Client: Which surface of the target does this antibody cover?

Consultant: On this DUF2787 family protein from Yersinia intermedia, the Fv covers several strands, adjoining loops and one face of a helix, mixing hydrophobic and acidic side chains. Every structure and outcome here is a model's prediction, untested by experiment.

Client: Here is the target: MKSKLLAVSFVFRDIHYSPDNGGYHPVEIRLTHDNDQFYFDYITDLAYMGHVYPELEKEIDFSWSQHYAFYAGVGDLTHRDGCELFTLWQSNFINYWLMGVYTPQILWES

And the starting design, our first lead: VH: QVQLLQSGAELVRPGASVTLSCKASGYTSSSSSNHWVKQTPVRGLDWIGAFFPKFGMIASNQKVKGRAILTADKSSSTAYMELRSLTSEDSAVYYCTRTDDEDYSTVWGTGTTVTVSS VL: DVLMTQTPLSLPVSLGGQASISCRSSQSLLDRDGNTYLEWYLQKPGQSPKLLIYKASNRQSGVPDRFSGSGSGTDFTLKISRVETEDLGVYYCFQGKKIPHTFGGGTKLEIK

Co-folded model of the target and the binder:
């Protein structure tokens, strides 16, 4: 008898990304599971931020569960601008995935 | 340090267009965004919009939507704003700014005075 | 739009004294990430505005520690201890949480 799956998260990391060297920004995608279907919860793109103690913070955040799009430096976007940003972001992400720049990790919740 | 040098003062007629430029010198990151801000004595500071070079995308204040065209040229590190269909209410000082999320920095340009005379 | 209300409009102080400027937003500036997207700027006479405080309480590089920002949600305060002549000008609060970004009406700091 299998455990009921509640959610799954995918973490995409460029292992060479650092404040000093740059690189491809990490991406976290969380899907929720209900009635044998998966739904987007959020997609978050992170970047190192800060001069003295750089830490990974959200740069771009798309939330289906909370109905917002966020871009650092600008804040929350309108729905139309958020949709446009997602289309452009998604095209870049797919290209980077196809280029093999990420080391993926899968995390599940039950 | 980053400096933003803006184009010189403009005297234009109602109904015309003006293009303002903003050249960055010094280091800039790919995560930066370019913003434009209007200043008048009566209304103070008004945000016009932002251009995101990484995606070639614009977000703008609905008050100027369709009249303000924001672009940038990476090779010259220069941001541009074209403001169309000018009226006397567009007379103001226009600032460019650059916000860099990775450094928590916002730098302001020197400002460009636009005078729209009837 | 998020309305930003600053008080007072004019603030006379003695050199070496303390100043306190209030800013109220019509909506919370606290984001889901725990950051508060409130900034403070100083515009000295004849100059463009200059960032002092970001994310409500963080001093920008090169800003003296006599400047401090505080507050959360909708109520924010900029405090300036030991006021110097270089501090004179107009102070603006600013929200970067939602577009269009909006500024307060300004507070002119001047010597008594």
């Amino acid at each position: 008898m299998k455990s009921k799956l509640l959610a799954v998260s995918f973490v995409f990391r460029d292992i060479h990304y650092s404040p000093d060297n740059g690189g491809y920004h990490p991406v976290e995608i969380r899907l929720t599971h209900d009635n044998d279907q998966f739904y987007f919860d959020y997609i978050t793109d992170l970047a190192y931020m800060g001069h003295v103690y750089p830490e990974l913070e959200k740069e771009i955040d798309f939330s289906w569960s909370q109905h917002y799009a966020f871009y650092a430096g600008v804040g929350d976007l309108t729905h139309r601008d958020g949709c446009e940003l997602f289309t452009l972001w998604q095209s870049n992400f797919i290209n980077y995935w196809l280029m093999g720049v990420y080391t993926p990790q899968i995390l599940w919740e039950s | 340090q980053v400096q933003l040098l803006q184009s010189g003062a403009e005297l234009v007629r109602p109904g015309a267009s003006v293009t303002l430029s903003c050249k960055a010198s010094g280091y800039t990151s790919s995560s930066s965004s370019n913003h434009w801000v209007k200043q008048t004595p009566v209304r103070g500071l008004d945000w016009i919009g932002a251009f995101f070079p990484k995606f070639g995308m614009i977000a703008s204040n609905q008050k100027v939507k369709g009249r303000a065209i924001l672009t940038a040229d990476k090779s010259s590190s220069t941001a541009y704003m074209e403001l169309r269909s000018l009226t006397s209410e567009d007379s103001a000082v226009y600032y460019c700014t650059r916000t860099d999320d990775e450094d928590y920095s916002t730098v302001w340009g020197t400002g460009t005075t636009v005078t729209v005379s009837s | 739009d998020v309305l930003m209300t600053q008080t007072p409009l004019s603030l006379p102080v003695s050199l070496g004294g303390q100043a306190s400027i209030s800013c109220r937003s019509s909506q919370s500036l606290l984001d889901r990430d725990g950051n508060t997207y409130l900034e403070w700027y100083l515009q000295k006479p004849g100059q463009s505005p200059k960032l002092l405080i970001y994310k409500a309480s963080n001093r920008q590089s090169g800003v003296p520690d006599r400047f401090s920002g505080s507050g959360s949600g909708t109520d924010f305060t900029l405090k300036i201890s030991r006021v110097e002549t270089e501090d004179l000008g107009v102070y603006y609060c600013f929200q970067g949480k939602k577009i269009p970004h909006t500024f307060g009406g300004g507070t002119k700091l001047e010597i008594k």

Numbering runs sequentially along each chain. HC and LC mark the antibody's heavy and light chains; unmarked residues are the target's. How does HC F55Y affect affinity?

Consultant: Predicted affinity falls sharply. HC Phe55 nestles among Ile60, Tyr71, Leu85, Leu88 and Trp89, where a hydroxyl may be costly to bury. The candidate has no reliable pose to confirm that.

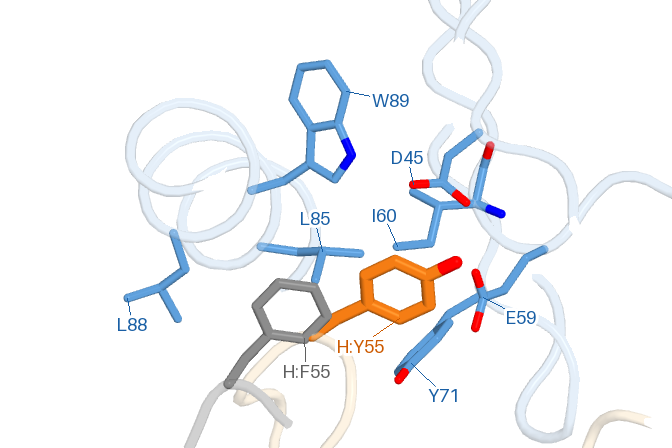
HC F55Y overlaid on the lead's pose near Ile60, Leu85 and Trp89, with the old side chain gray, the new orange and target residues blue. Only one of the repeated predictions is pictured each time, with dashes for its possible hydrogen bonds; the text follows the consensus of the predictions, so the two can differ.

Client: Which way does HC F52W shift affinity?

Consultant: Neither way appreciably, by prediction. The larger ring keeps Val74 and trades Tyr71 for Gly73, while HC Met57 picks up Tyr71. Either aromatic seems acceptable, and the current lead stays.

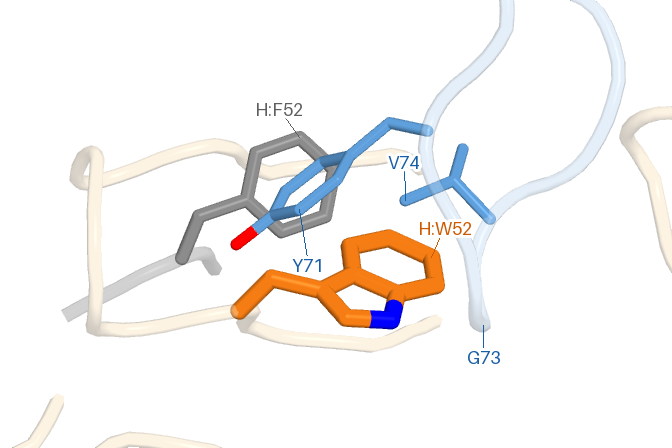
HC F52W beside Tyr71, Gly73 and Val74.

Client: With HC Y104H/LC K98G, would binding stay the same?

Consultant: No, it is expected to weaken greatly. HC Tyr104 lies against Met49 and Gly50 and hydrogen-bonds to Glu57, while LC Lys98 grazes Asp76. The candidate cannot be placed reliably, and either change could be responsible.

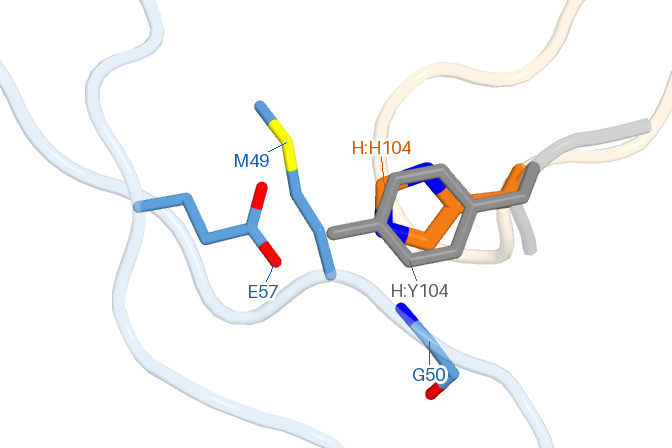
HC Y104H near Met49, Gly50 and Glu57.

Client: What is the effect of HC S31G/D101G?

Consultant: Predicted affinity rises greatly, making this the current lead. In CDR-H1, HC Ser31 gives up a hydrogen bond to Glu59; in CDR-H3, HC Asp101 no longer brings its negative charge near that same acid. The glycines make only light contacts, while HC His35 gains Val74 and HC Thr99 gains Gly73. Less repulsion and a closer fit are plausible reasons, though neither change is isolated.

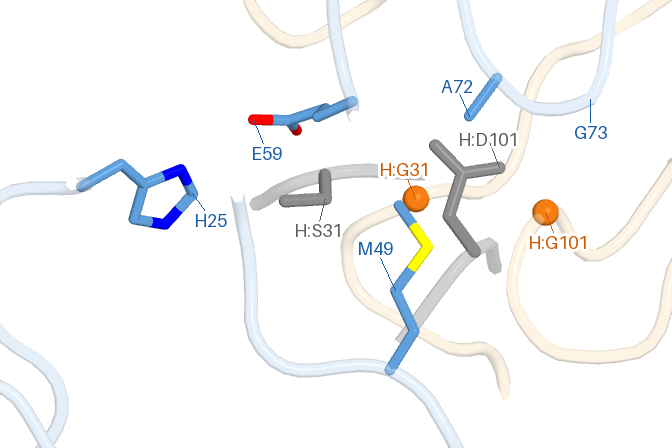
HC S31G/D101G near Glu59, Ala72 and Gly73.

Client: Where does LC K97Y move affinity?

Consultant: Steeply down, in the prediction. In CDR-L3, tyrosine keeps the backbone hydrogen bond to Asp76 and touches Phe70, but loses lysine's salt bridge to Asp76. Ring contact apparently cannot replace that charge pairing.

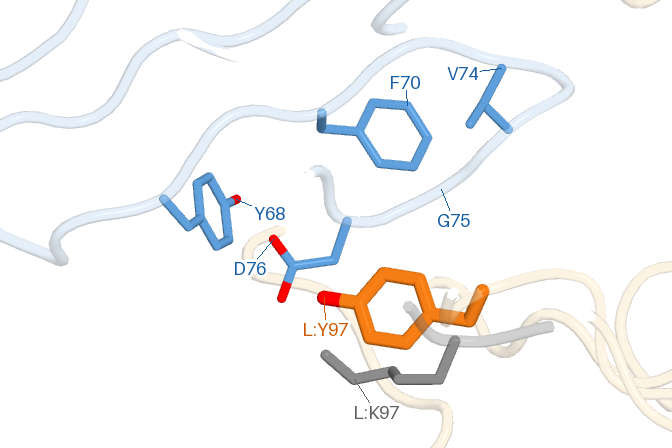
LC K97Y beside Phe70 and Asp76.

Client: Would LC R32S alone leave binding unchanged?

Consultant: No, modelled binding is much weaker. In CDR-L1, serine still hydrogen-bonds to Tyr68, but loses arginine's packing against that ring and its salt bridge to Asp76. Those probably outweigh any relief of repulsion from Lys58.

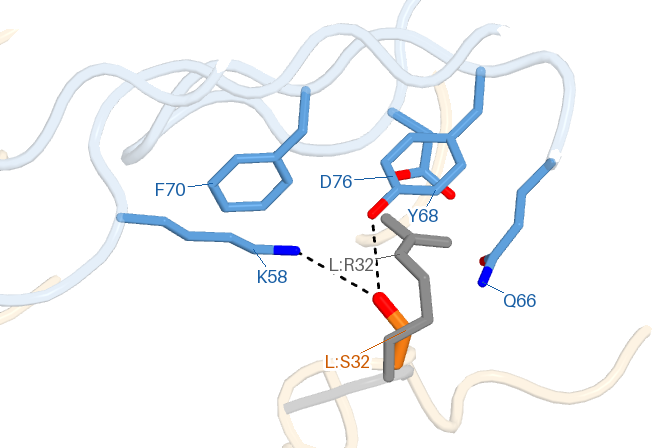
LC R32S among Lys58, Tyr68 and Asp76.

Client: Evaluate HC S33Q/F55L.

Consultant: Computed affinity decreases greatly, and no dependable pose emerges. HC Ser33 skims Gly73 and Val74, where glutamine may not fit, and leucine may fill the hydrophobic patch less well than HC Phe55. Their effects cannot be separated.

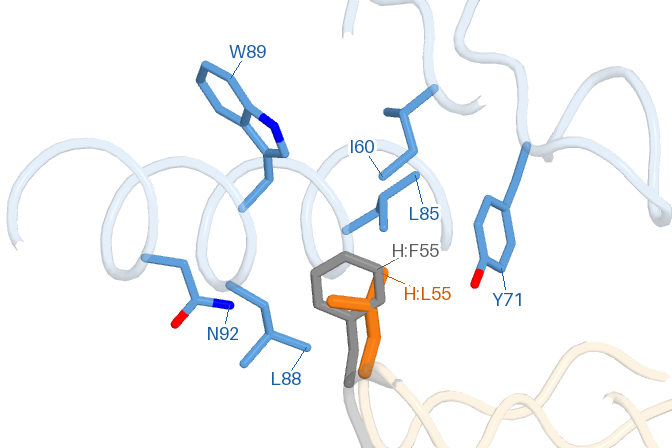
HC F55L near Ile60, Leu85 and Trp89.

Client: Predict the direction for LC R32E.

Consultant: Downward; affinity likely drops a long way. The pose is uncertain, but an acid would replace the arginine paired with Asp76. Together with the serine result, this suggests the position needs positive charge and reach.

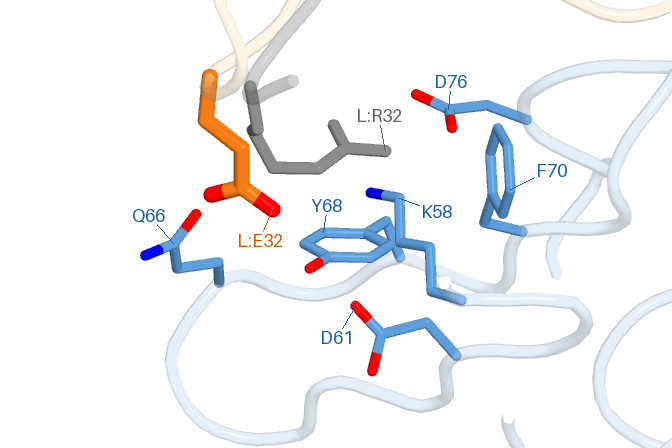
LC R32E overlaid on the lead's pose near Lys58, Tyr68 and Asp76.

Client: If HC G101Y were the only difference, would binding hold?

Consultant: Yes, it is predicted to stay about level, so we keep glycine. Tyrosine spreads over Met49, Tyr71, Ala72 and Gly73 and hydrogen-bonds to Glu59, but HC His35 and HC Thr99 lose their recently gained contacts. Since both residues serve, avoiding an acid here may matter more than size.

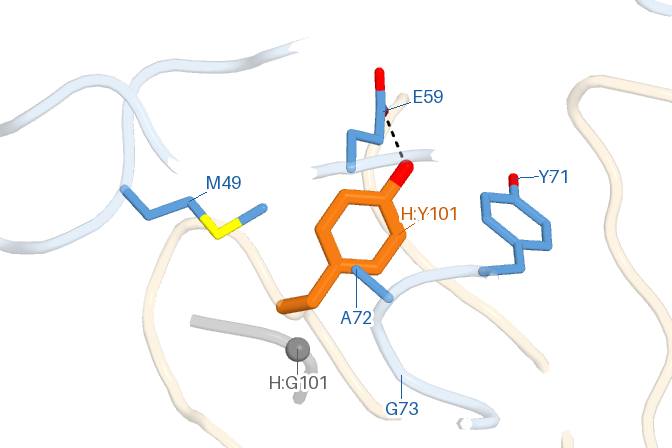
HC G101Y among Met49, Glu59, Tyr71 and Ala72.

Client: What does HC Y104E/LC D31K do to affinity?

Consultant: It lowers predicted affinity greatly, leaving no trustworthy pose. HC Tyr104, now resting on Gly73, loses its ring. LC Asp31 sits near Asp76 but pairs with Lys58, so reversing its charge could simply swap one repulsion for another. Either change might be the cause.

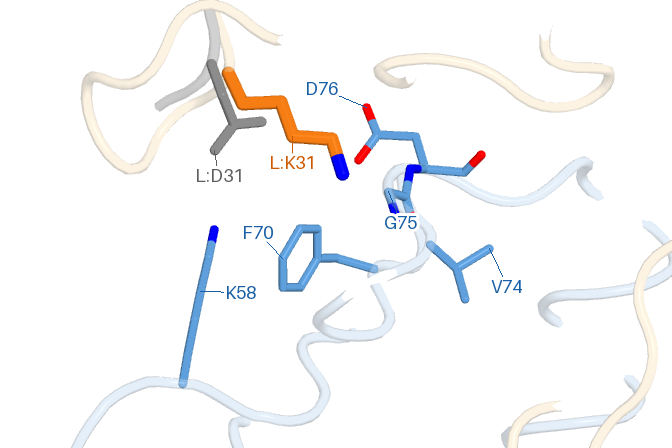
LC D31K overlaid on the lead's pose near Lys58 and Asp76.

Client: Which direction for HC E102H/LC D31E?

Consultant: Strongly downward, as modelled. HC Glu102 only brushes the stretch from Tyr48 to His51, whereas histidine contacts Ala47 and Met49 and hydrogen-bonds to Gly50 and Glu59. However, LC Glu31 loses the Lys58 salt bridge while staying near Asp76, and LC Arg32 loses its bonds to Tyr68 and Asp76. Those losses may dominate, but neither change appears alone.

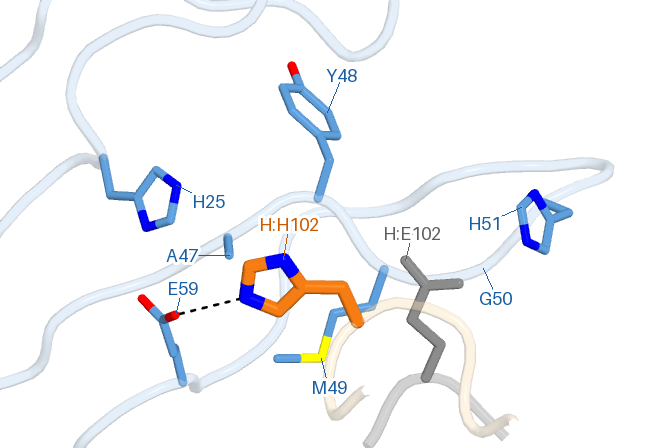
HC E102H near Ala47, Met49, Gly50 and Glu59.

Client: Would binding be the same with just LC K98E?

Consultant: No, it is expected to fall heavily. LC Lys98 lies against Asp76, which glutamate would presumably repel, although the model settles on no clear arrangement.

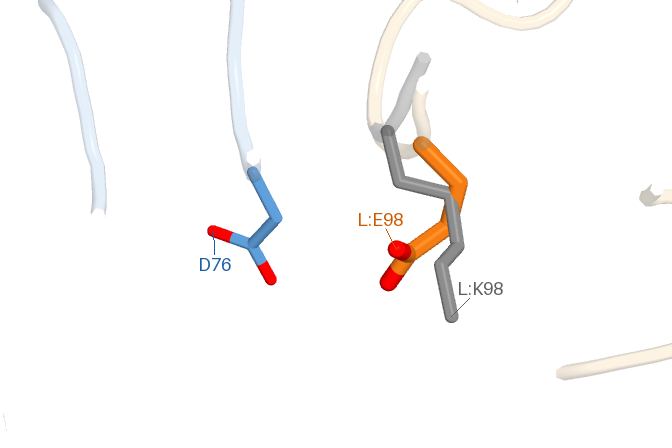
LC K98E overlaid on the lead's pose beside Asp76.

Client: Assess HC E102K.

Consultant: Predicted affinity increases, and this becomes the current lead. Where glutamate made glancing contact, lysine runs along Met49 and Glu57, hydrogen-bonds to the Tyr53 backbone and forms a salt bridge with Glu55. Positive charge appears to suit this acidic edge. HC Tyr27 also reaches His51, and HC Ser33 and HC His35 bond to the Gly73 backbone, though HC Phe55 leaves Ile60 and Tyr71, and LC Asp31 leaves Lys58.

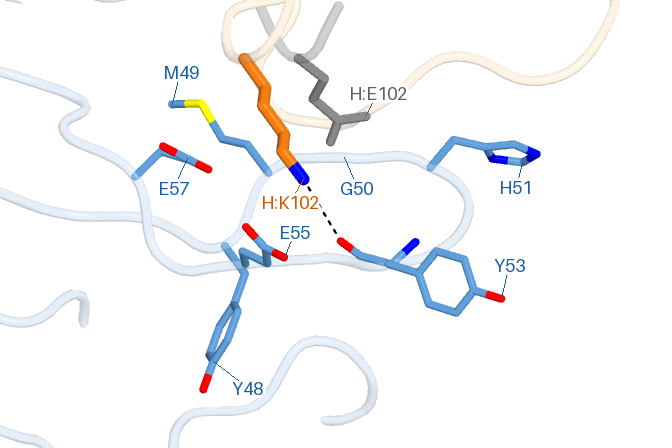
HC E102K near Met49, Tyr53, Glu55 and Glu57.

Client: Which way does HC F55Y/LC G96N take affinity?

Consultant: Far down, by prediction. Tyrosine keeps Leu85, Leu88 and Trp89 and trades Asn92 for Ile60 and Tyr71. LC Asn96, like glycine, hardly meets Val74 and Gly75. The pose shifts, breaking the new contacts with His51 and Gly73. F55Y fares poorly alone in the starting design, so it may suffice to explain this.

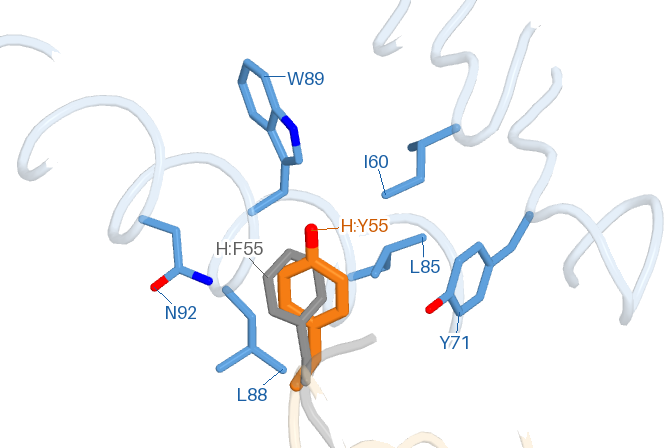
HC F55Y among Ile60, Tyr71, Leu85, Leu88 and Trp89.

Client: Would HC M57F/LC G96N leave binding as it is?

Consultant: No, computed binding weakens greatly. HC Met57 lies along Asp81, Glu84, Leu85 and Leu88; phenylalanine drops Glu84 and adds Tyr71 and Leu77. LC Asn96 again makes little contact, and the pose shifts with the same His51 and Gly73 losses. The shared G96N is a suspect, but the bulkier ring could also contribute.

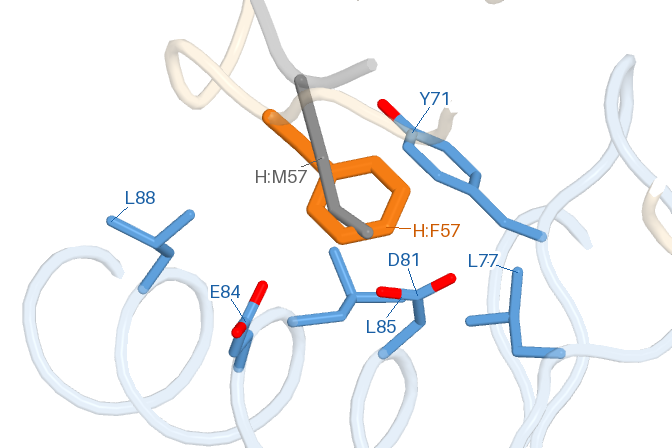
HC M57F near Tyr71, Leu77, Asp81 and Leu88.

Client: What is the effect of HC A59L?

Consultant: Predicted affinity decreases. Alanine just grazes Asp81, while leucine presses against it and Val74. Nearby in CDR-H2, HC Phe52 loses Leu77, and HC Pro53 and HC Lys54 lose Tyr71, suggesting that the extra bulk displaces the loop.

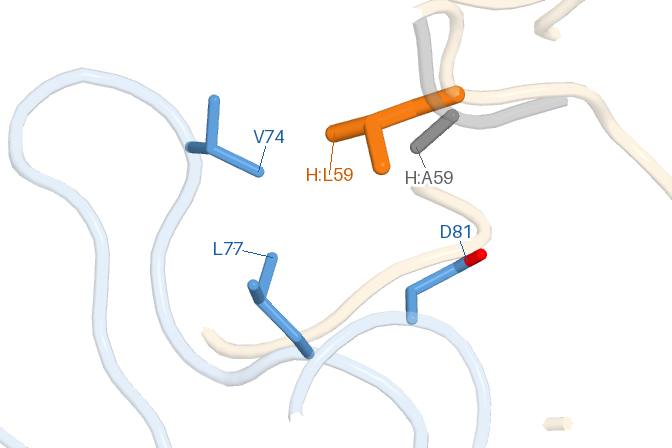
HC A59L beside Val74, Leu77 and Asp81.

Client: Which design comes out best overall?

Consultant: The one carrying HC S31G/D101G/E102K, with a confidently modelled interface and much stronger predicted binding than the start. Its sequence is: VH: QVQLLQSGAELVRPGASVTLSCKASGYTSSGSSNHWVKQTPVRGLDWIGAFFPKFGMIASNQKVKGRAILTADKSSSTAYMELRSLTSEDSAVYYCTRTDGKDYSTVWGTGTTVTVSS VL: DVLMTQTPLSLPVSLGGQASISCRSSQSLLDRDGNTYLEWYLQKPGQSPKLLIYKASNRQSGVPDRFSGSGSGTDFTLKISRVETEDLGVYYCFQGKKIPHTFGGGTKLEIK

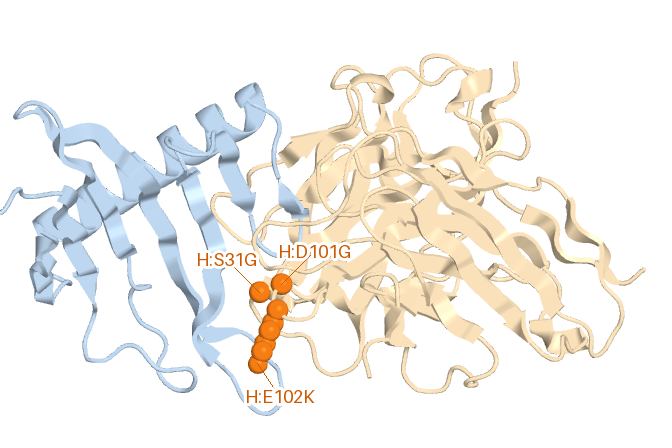
The final complex, with the target pale blue, the binder pale orange and side chains differing from the start as orange spheres.

Client: So what does this target want from a binder?

Consultant: The predictions favor positive charge facing its acids: LC Arg32, LC Lys97 and LC Lys98 around Asp76, and HC Lys102 toward Glu55. HC Lys54 also pairs with Asp45 and Glu59, though it is never varied.

On the hydrophobic helix face, they favor HC Phe55, with flexible HC Met57 alongside. HC 52 accepts phenylalanine or tryptophan over Val74, and HC 101 accepts glycine or tyrosine. HC Gly31, HC Ser33, HC Tyr104 and LC Gly96 are worth keeping, though that evidence comes only from paired changes.

They disfavor acids facing Asp76 or Glu55, and probably at HC 101, along with a hydroxyl at HC 55 and bulk at HC 59. Extra contacts at one position seem to offer little when they cost a salt bridge or unsettle the fit around Tyr71, Gly73 and Val74.